# Reading an antibody interface on a DUF6881 protein

The starting design is an antibody Fv that sits on a DUF6881 domain-containing protein from Micrococcales, covering acidic loops and a neighbouring hydrophobic patch. All structures and binding effects described here are computed, not measured.

Target: MISYLKVVWHHEFDDEPVFLFSEIEDGWEIRKVEKFRDGRSQYAGPEGSTGDTMLSETPMPSPAEIAEDPQFTLETIDTEDFDLEWRGAGGG

Starting design: VH: EVQLVESGGGLVQPGGSLRLSCAASGFTFSNFRIHWVRQAPGKGLEWVAYIRPGRGSTYYADSVKGRFTISADTSKNTAYLQMNSLRAEDTAVYYCARDEYIGLVPYPVPGYWGQGTLVTVSS VL: DIQMTQSPSSLSASVGDRVTITCRASQSIFNYLAWYQQKPGKAPKLLIYSASSLQSGVPSRFSGSRSGTDFTLTISSLQPEDFATYYCQQYDIPPPVTFGQGTKVEIK

A model of the two together, with the target as the first chain:
Amino acid sequence: MISYLKVVWHHEFDDEPVFLFSEIEDGWEIRKVEKFRDGRSQYAGPEGSTGDTMLSETPMPSPAEIAEDPQFTLETIDTEDFDLEWRGAGGG
Amino acid sequence: EVQLVESGGGLVQPGGSLRLSCAASGFTFSNFRIHWVRQAPGKGLEWVAYIRPGRGSTYYADSVKGRFTISADTSKNTAYLQMNSLRAEDTAVYYCARDEYIGLVPYPVPGYWGQGTLVTVSS
Amino acid sequence: DIQMTQSPSSLSASVGDRVTITCRASQSIFNYLAWYQQKPGKAPKLLIYSASSLQSGVPSRFSGSRSGTDFTLTISSLQPEDFATYYCQQYDIPPPVTFGQGTKVEIK
């Protein structure tokens, strides 16, 4: 089962991403895009990564768990939405 | 395998300085926070500082702020803790540790630890 | 800063006993809590993250749970290798990182 998430991360740090996009297969993150407040993006996936972006080393939390934390706003997205961000970050 | 090796501990007089090193291997150094966590003899764990080498961000516990400086040299895969104005209460084993990357965002969770290096501050 | 109050400070138990250690956060930290095991002369070892998730390679006799700001580490059947000091650690964002005071588990 492959699913896609968009998460808005509400924080005041200048050096942490404000949007996180994940491709998740059987509970594991297999691709990620981080988008920062200044509009730049970084990615991680099976063929490489940019910046210091990396995939989770543990199973991803469920959408329900993410939604319970007020620092995050969750949106389920489709493959096309994810792939747009992936390509925009430089992913192939 | 992930390895972290601390060095630079020793005996120092109050008011003195020491520089600790944390040599890292087995992972992409710039991707993870490196923490310093200390433990006074017979006492619990106390977080000291961390750095994000890829971003240069540093954070300190109030007990060491202004006296200790954490830094990193990504070309050497090494983090450092410069300790100035040392006090007797700084006597501890100092561990360096790398985060475990848990889930959605890079939470500060020291998951991989070195063996520690002893710092003794005594007259 | 967030304070973590761990109890008991020590306990004595026999092999096979069920052991329970608690940690209370001074404010809500959601499930951003880890448990560590430390044996004498060794570095801490991460056991549990996200309040209840077992780190890879940790025996299933260890479990964690959360009720509000109260967190519990349970060892269902204590083994000889489980005599150690246990620490909780909060990792809510943003910093700082805070450890509990520790709980020493000793052989009765």

Numbering is sequential along each chain. Antibody residues carry a VH or VL prefix, and residues without one belong to the target.

VH Arg52 and VH Arg55 form salt bridges with the target's Glu16 and Asp52, while VH Arg98 pairs with Glu57. CDR-H3 runs alongside Met54 to Thr58, then sets VH Leu104 and VH Val105 against the hydrophobic surface around Phe72. The light chain touches Trp9, Phe13, Thr58 and the region around Asp69. This design is the first baseline.

## VH p.Arg52Asn

What happens when an arginine in CDR-H2 becomes a shorter, neutral asparagine? The variant is predicted to bind about as well as the baseline, which stays in place.

The salt bridges to Glu16 and Asp52 disappear, and the asparagine only grazes Asp52. Elsewhere, VL Arg66 gains a salt bridge with Glu68, which may offset the loss.

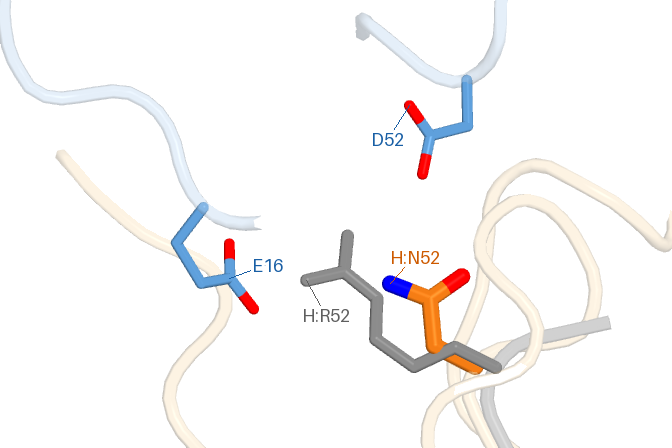
VH p.Arg52Asn beside Glu16 and Asp52, with the old side chain gray, the new one orange and target residues blue. Dashes in these pictures mark polar contacts in a single prediction; the discussion ignores those that don't recur across predictions.

## VL p.Phe30Arg

Does an arginine suit CDR-L1 in place of phenylalanine? This variant is predicted to bind worse and is set aside.

The ring rests on Glu68 and Asp69, but the arginine pairs with neither and merely brushes His10. The pose shifts, and VH Arg98 loses its salt bridge to Glu57. Nearby acids evidently do not guarantee a partner for a new positive charge.

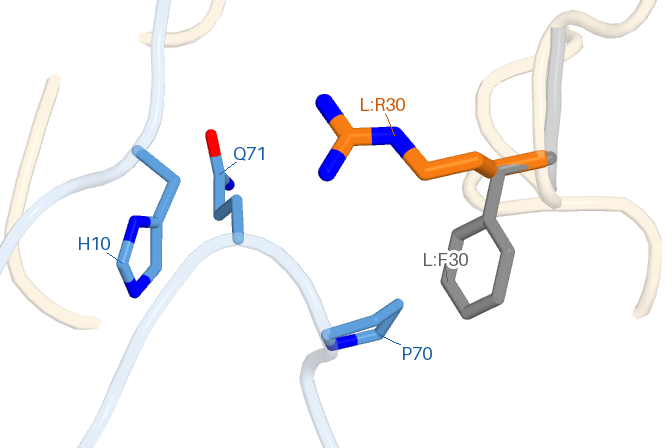
VL p.Phe30Arg near His10, Pro70 and Gln71, with the old binder laid onto the new pose.

## VH p.Gly103Asn

What does adding a side chain to this CDR-H3 glycine do? Predicted binding hardly moves, so the baseline keeps glycine.

Asparagine preserves the backbone hydrogen bonds to Ser56 and Thr58 and adds packing against Pro61. However, VH Tyr101 loses its backbone hydrogen bonds with Glu57, so gains and losses may roughly cancel.

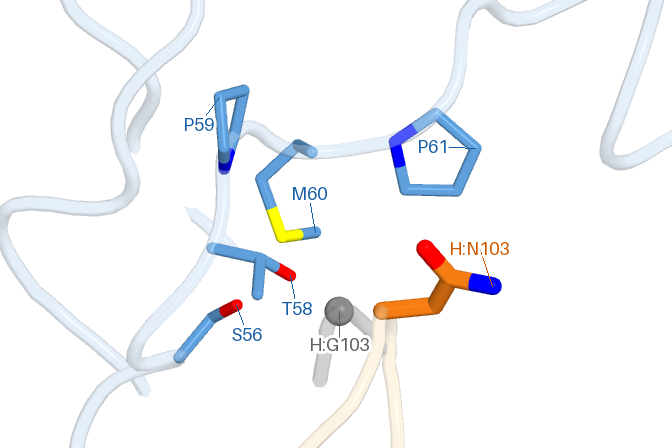
VH p.Gly103Asn with Ser56 and the stretch from Thr58 to Pro61.

## VH p.Glu100Leu and VL p.Tyr32Thr

How does a leucine in CDR-H3 fare together with a threonine in CDR-L1? The pair is predicted to bind better, and both mutations enter the baseline.

VH Glu100 holds a negative charge close to Glu57, whereas leucine lies against Glu57 and Thr58 without that repulsion. VL Thr32 gives up the tyrosine's hydrogen bonds to Asp69 and Gln71 and finds no lasting contact. Relief of the repulsion plausibly outweighs that loss, but neither mutation is tested alone.

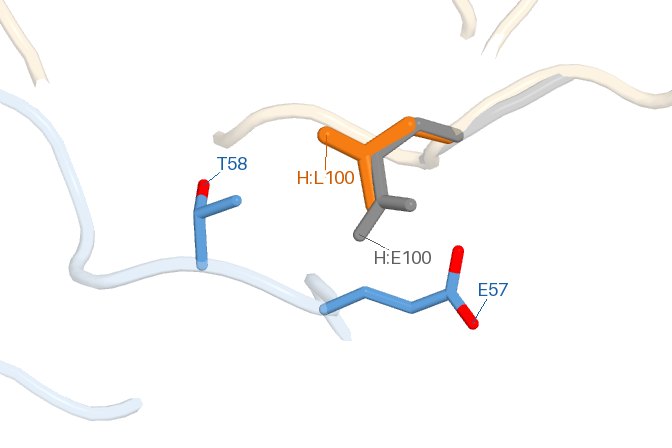
VH p.Glu100Leu beside Glu57 and Thr58.

## VH p.Pro106Ile and VL p.Asp92Leu

What if CDR-H3 and CDR-L3 each receive a branched hydrophobic residue? The prediction is worse binding, and neither is kept.

VH Pro106 leans on Trp9, a contact isoleucine does not maintain. At VL position 92, both aspartate and leucine only skim Gln71. Losing proline's packing or rigidity could be responsible, though the mutations cannot be separated here.

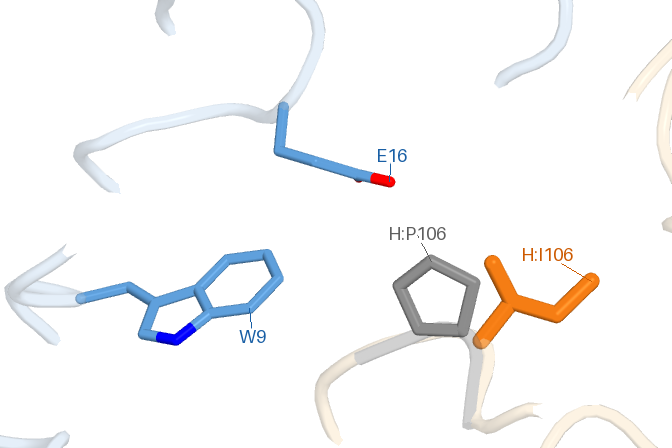
VH p.Pro106Ile with Trp9 and Glu16.

## VL p.Tyr49Leu

Can leucine stand in for a framework tyrosine? The variant is predicted to bind far worse, so tyrosine stays.

The aromatic ring packs against Thr58, which the shorter leucine scarcely reaches. This suggests that a framework residue can be an important part of the binding surface.

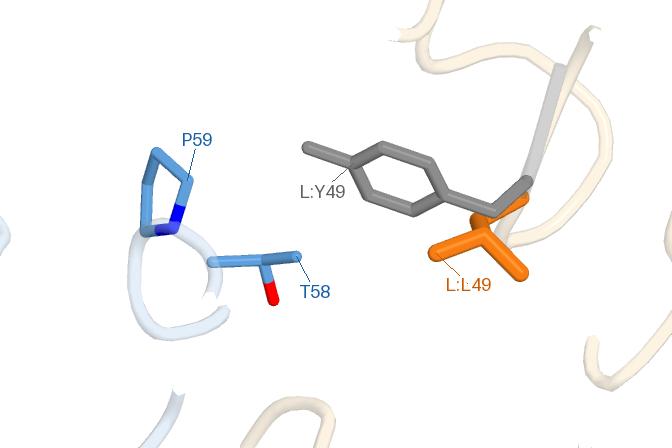
VL p.Tyr49Leu beside Thr58 and Pro59.

## VH p.Arg33Phe

What follows from trading a CDR-H1 arginine for an aromatic ring? Binding is predicted to be worse, and the baseline holds.

Both side chains make only glancing contact with Glu16, so direct contacts do not explain the result. Arginine may contribute a longer-range attraction to this acidic surface.

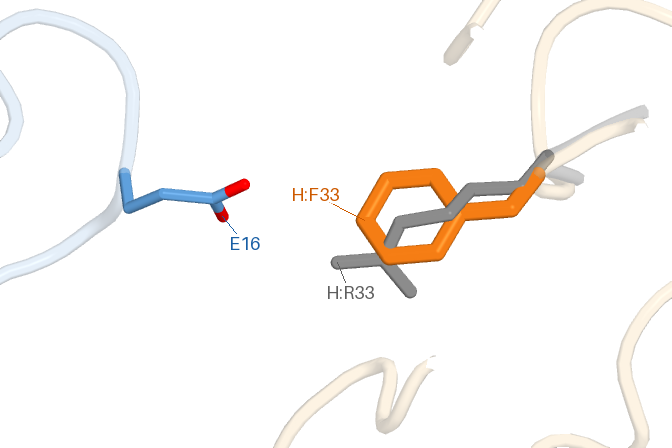
VH p.Arg33Phe near Glu16.

## VH p.Tyr101His and VH p.Gly103Asp

How does CDR-H3 respond to a smaller ring and an added acid? Together they are predicted to bind worse and are dropped.

Histidine retains the backbone bonds with Glu57 but loses tyrosine's hydrogen bond to Lys32 and its packing on Ser56. Aspartate touches Pro61, forfeits the backbone bond to Thr58 and brings negative charge toward an acidic target. Either mutation could be costly, and new contacts elsewhere, including VH Tyr107 with Gln71, apparently do not compensate.

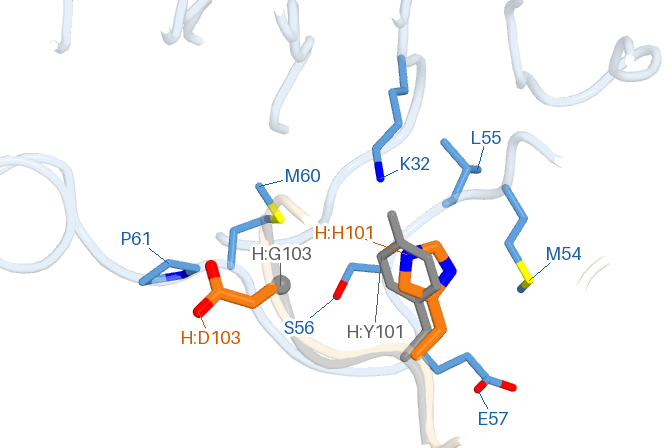
VH p.Tyr101His and VH p.Gly103Asp with Lys32, Met54 to Glu57, Met60 and Pro61.

## VH p.Arg98Asn and VH p.Val105Phe

What comes of removing a charge from CDR-H3 while enlarging one of its hydrophobic residues? This variant is predicted to bind much worse and goes no further.

The salt bridge to Glu57 vanishes, and both VH Phe32 and VH Leu100 lose their packing on that glutamate. The new phenylalanine keeps valine's contacts with Trp9 and Phe72, but not Leu20. The arginine may organise the interface around Glu57, although the bulky ring could share the blame.

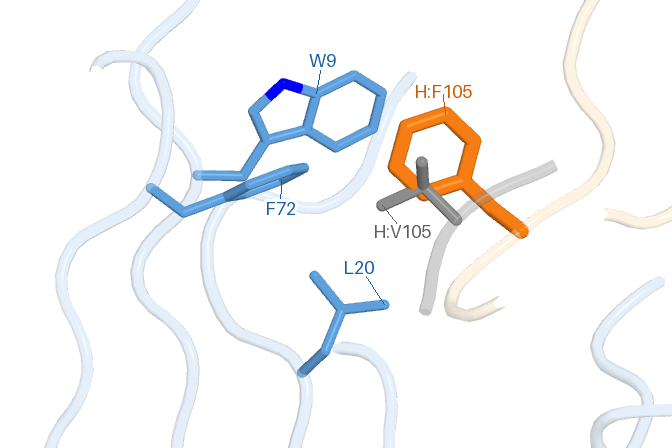
VH p.Val105Phe among Trp9, Leu20 and Phe72.

## VH p.Ile102Ser

Does it matter if a CDR-H3 isoleucine becomes a small, polar serine? The variant is predicted to bind far worse, leaving the baseline unchanged.

Isoleucine only brushes Ser56 and Thr58, and serine still brushes Thr58, while VH Leu100 loses its packing against Glu57. These changes seem small for so large an effect. The isoleucine may help hold the loop in shape.

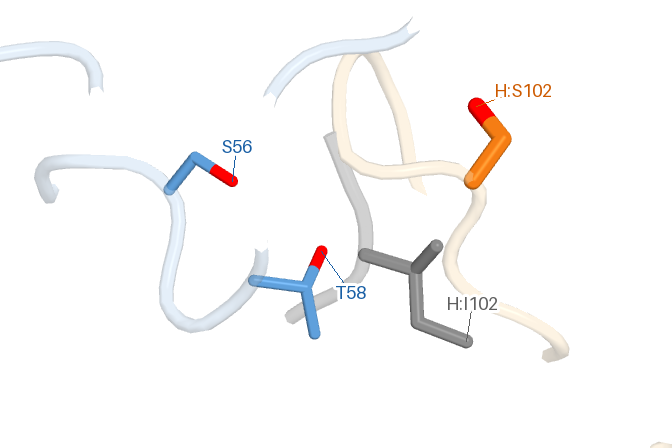
VH p.Ile102Ser beside Ser56 and Thr58.

## VH p.Val105Ile

What difference does one extra carbon make here in CDR-H3? With isoleucine the design is predicted to bind better, and it becomes the baseline.

Like valine, isoleucine packs against Trp9 and Phe72, though the Leu20 contact goes. No new partner explains the gain. Perhaps the slightly larger, still beta-branched side chain fits the aromatic surface more closely.

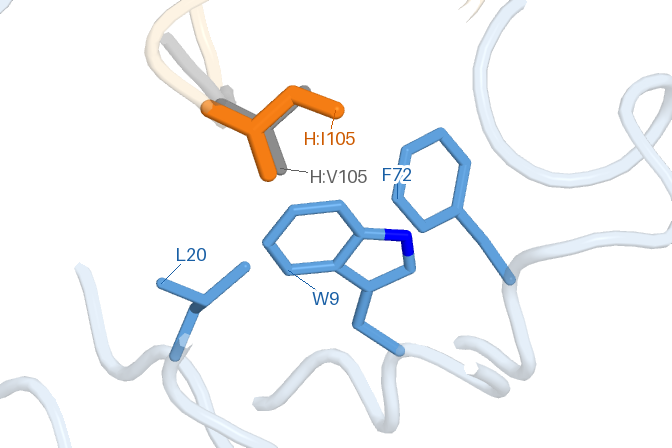
VH p.Val105Ile among Trp9, Leu20 and Phe72.

## VL p.Tyr49Arg

Can a long, charged side chain take the framework tyrosine's place? Far worse binding is predicted, and the mutation is discarded.

Arginine still lies against Thr58, and VL Arg66 even gains a salt bridge with Glu68, so the contacts leave the drop unexplained. Taken with the leucine variant, it suggests that tyrosine's flat ring or hydroxyl matters beyond simply reaching Thr58.

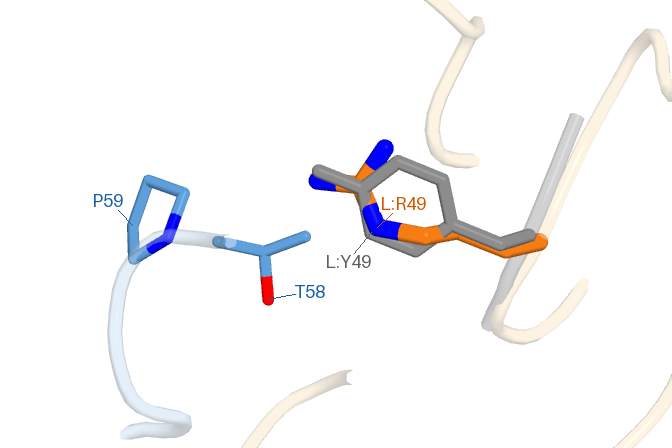
VL p.Tyr49Arg beside Thr58 and Pro59.

## VH p.Tyr101Leu

What happens when this CDR-H3 tyrosine turns aliphatic? The design is predicted to bind much worse, so the baseline retains tyrosine.

Leucine keeps the packing on Met54 and Glu57 and the backbone hydrogen bonds. Like histidine, it loses the bond to Lys32 and the contact with Ser56. Both variants point to the value of a large ring tipped with a hydroxyl.

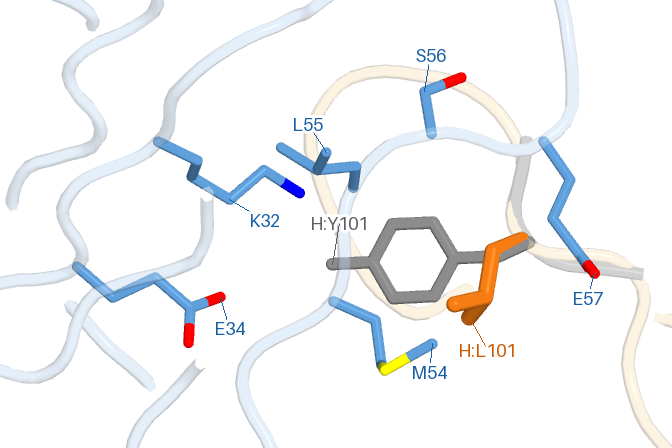
VH p.Tyr101Leu with Lys32, Glu34 and Met54 to Glu57.

## VL p.Pro94Arg

How does arginine compare with proline in CDR-L3? It is predicted to bind better, and the mutation joins the baseline.

Proline rests on Phe13, whereas arginine hardly touches it and forms no salt bridge, so the contacts do not account for the improvement. General attraction to the acidic target is one possibility, and a more relaxed loop is another.

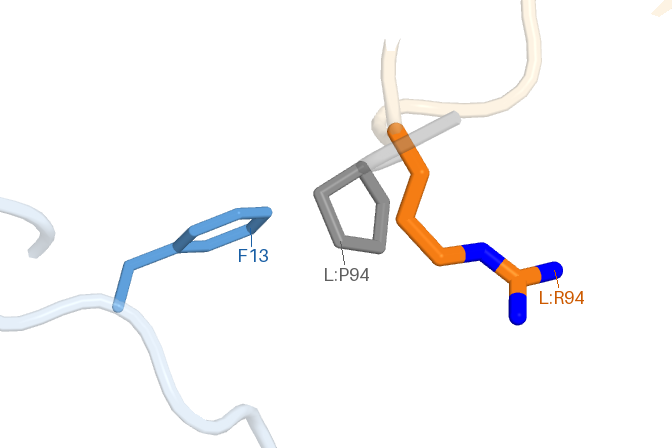
VL p.Pro94Arg beside Phe13.

## VL p.Ile93Tyr

What does a tyrosine do at the neighbouring position? Predicted binding is essentially unchanged, and isoleucine remains.

Tyrosine preserves the packing on Trp9 and Phe13 and adds packing and a hydrogen bond with Glu16. VL Asn31 also bonds to Glu65. Such bonds may bring little net benefit because the polar groups must first shed water.

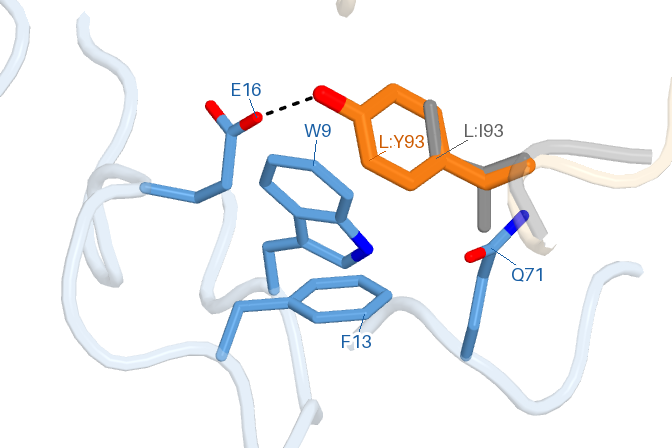
VL p.Ile93Tyr with Trp9, Phe13, Glu16 and Gln71.

## VH p.Ile105Leu

Are isoleucine and its isomer interchangeable in CDR-H3? The leucine variant is predicted to bind worse and is not adopted.

Both touch Trp9 and Phe72, but with leucine, VH Ser57 loses its hydrogen bond to Asp15, while VL Phe30 gains contact with Pro70. Moving the branch point may alter the local fit and subtly change how the antibody sits.

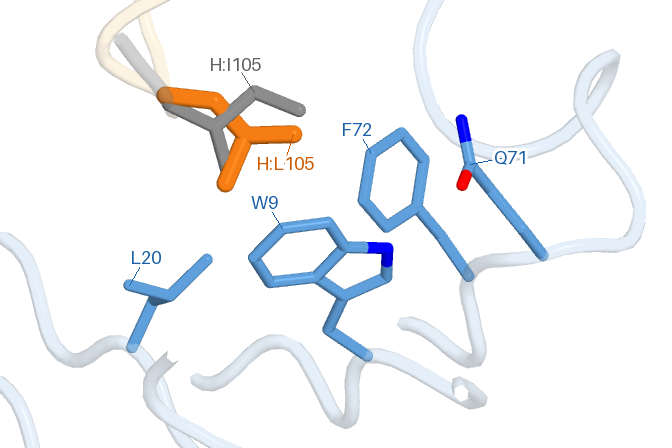
VH p.Ile105Leu with Trp9, Leu20, Gln71 and Phe72.

## The final design and what the target wants

The best design carries VH p.Glu100Leu, VH p.Val105Ile, VL p.Tyr32Thr and VL p.Pro94Arg. It is predicted to bind far better than the start, and its interface is modelled with confidence.

Final design: VH: EVQLVESGGGLVQPGGSLRLSCAASGFTFSNFRIHWVRQAPGKGLEWVAYIRPGRGSTYYADSVKGRFTISADTSKNTAYLQMNSLRAEDTAVYYCARDLYIGLIPYPVPGYWGQGTLVTVSS VL: DIQMTQSPSSLSASVGDRVTITCRASQSIFNTLAWYQQKPGKAPKLLIYSASSLQSGVPSRFSGSRSGTDFTLTISSLQPEDFATYYCQQYDIRPPVTFGQGTKVEIK

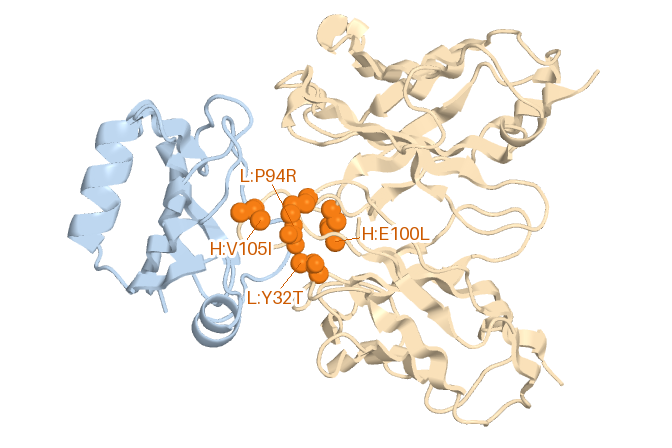
The final complex, with the target pale blue, the binder pale orange and side chains that differ from the start as orange spheres.

The predictions favor an interface built around CDR-H3. Along the target's Met54 to Thr58 loop, they favor VH Tyr101 reaching Lys32 and the hydrophobic VH Ile102, with the aromatic VL Tyr49 against Thr58. Paired mutations suggest that Glu57 is best met by a positive VH Arg98 and an uncharged VH Leu100. VH Leu104 covers the hydrophobic patch, where isoleucine at VH position 105 is preferred to valine or leucine.

Around this core, the predictions favor the ring of VL Phe30 and the positive VH Arg33 and VL Arg94, even though those arginines make little direct contact. VH Arg52 and VH Arg55 pair with Glu16 and Asp52, though the former can give way to asparagine. The changes to avoid are replacing VH Tyr101 or VL Tyr49, making VH Ile102 small and polar, and probably placing acids near Glu57. Positive charge is favored only at suitable positions, and arginine substitutes poorly for the rings of VL Phe30 and VL Tyr49.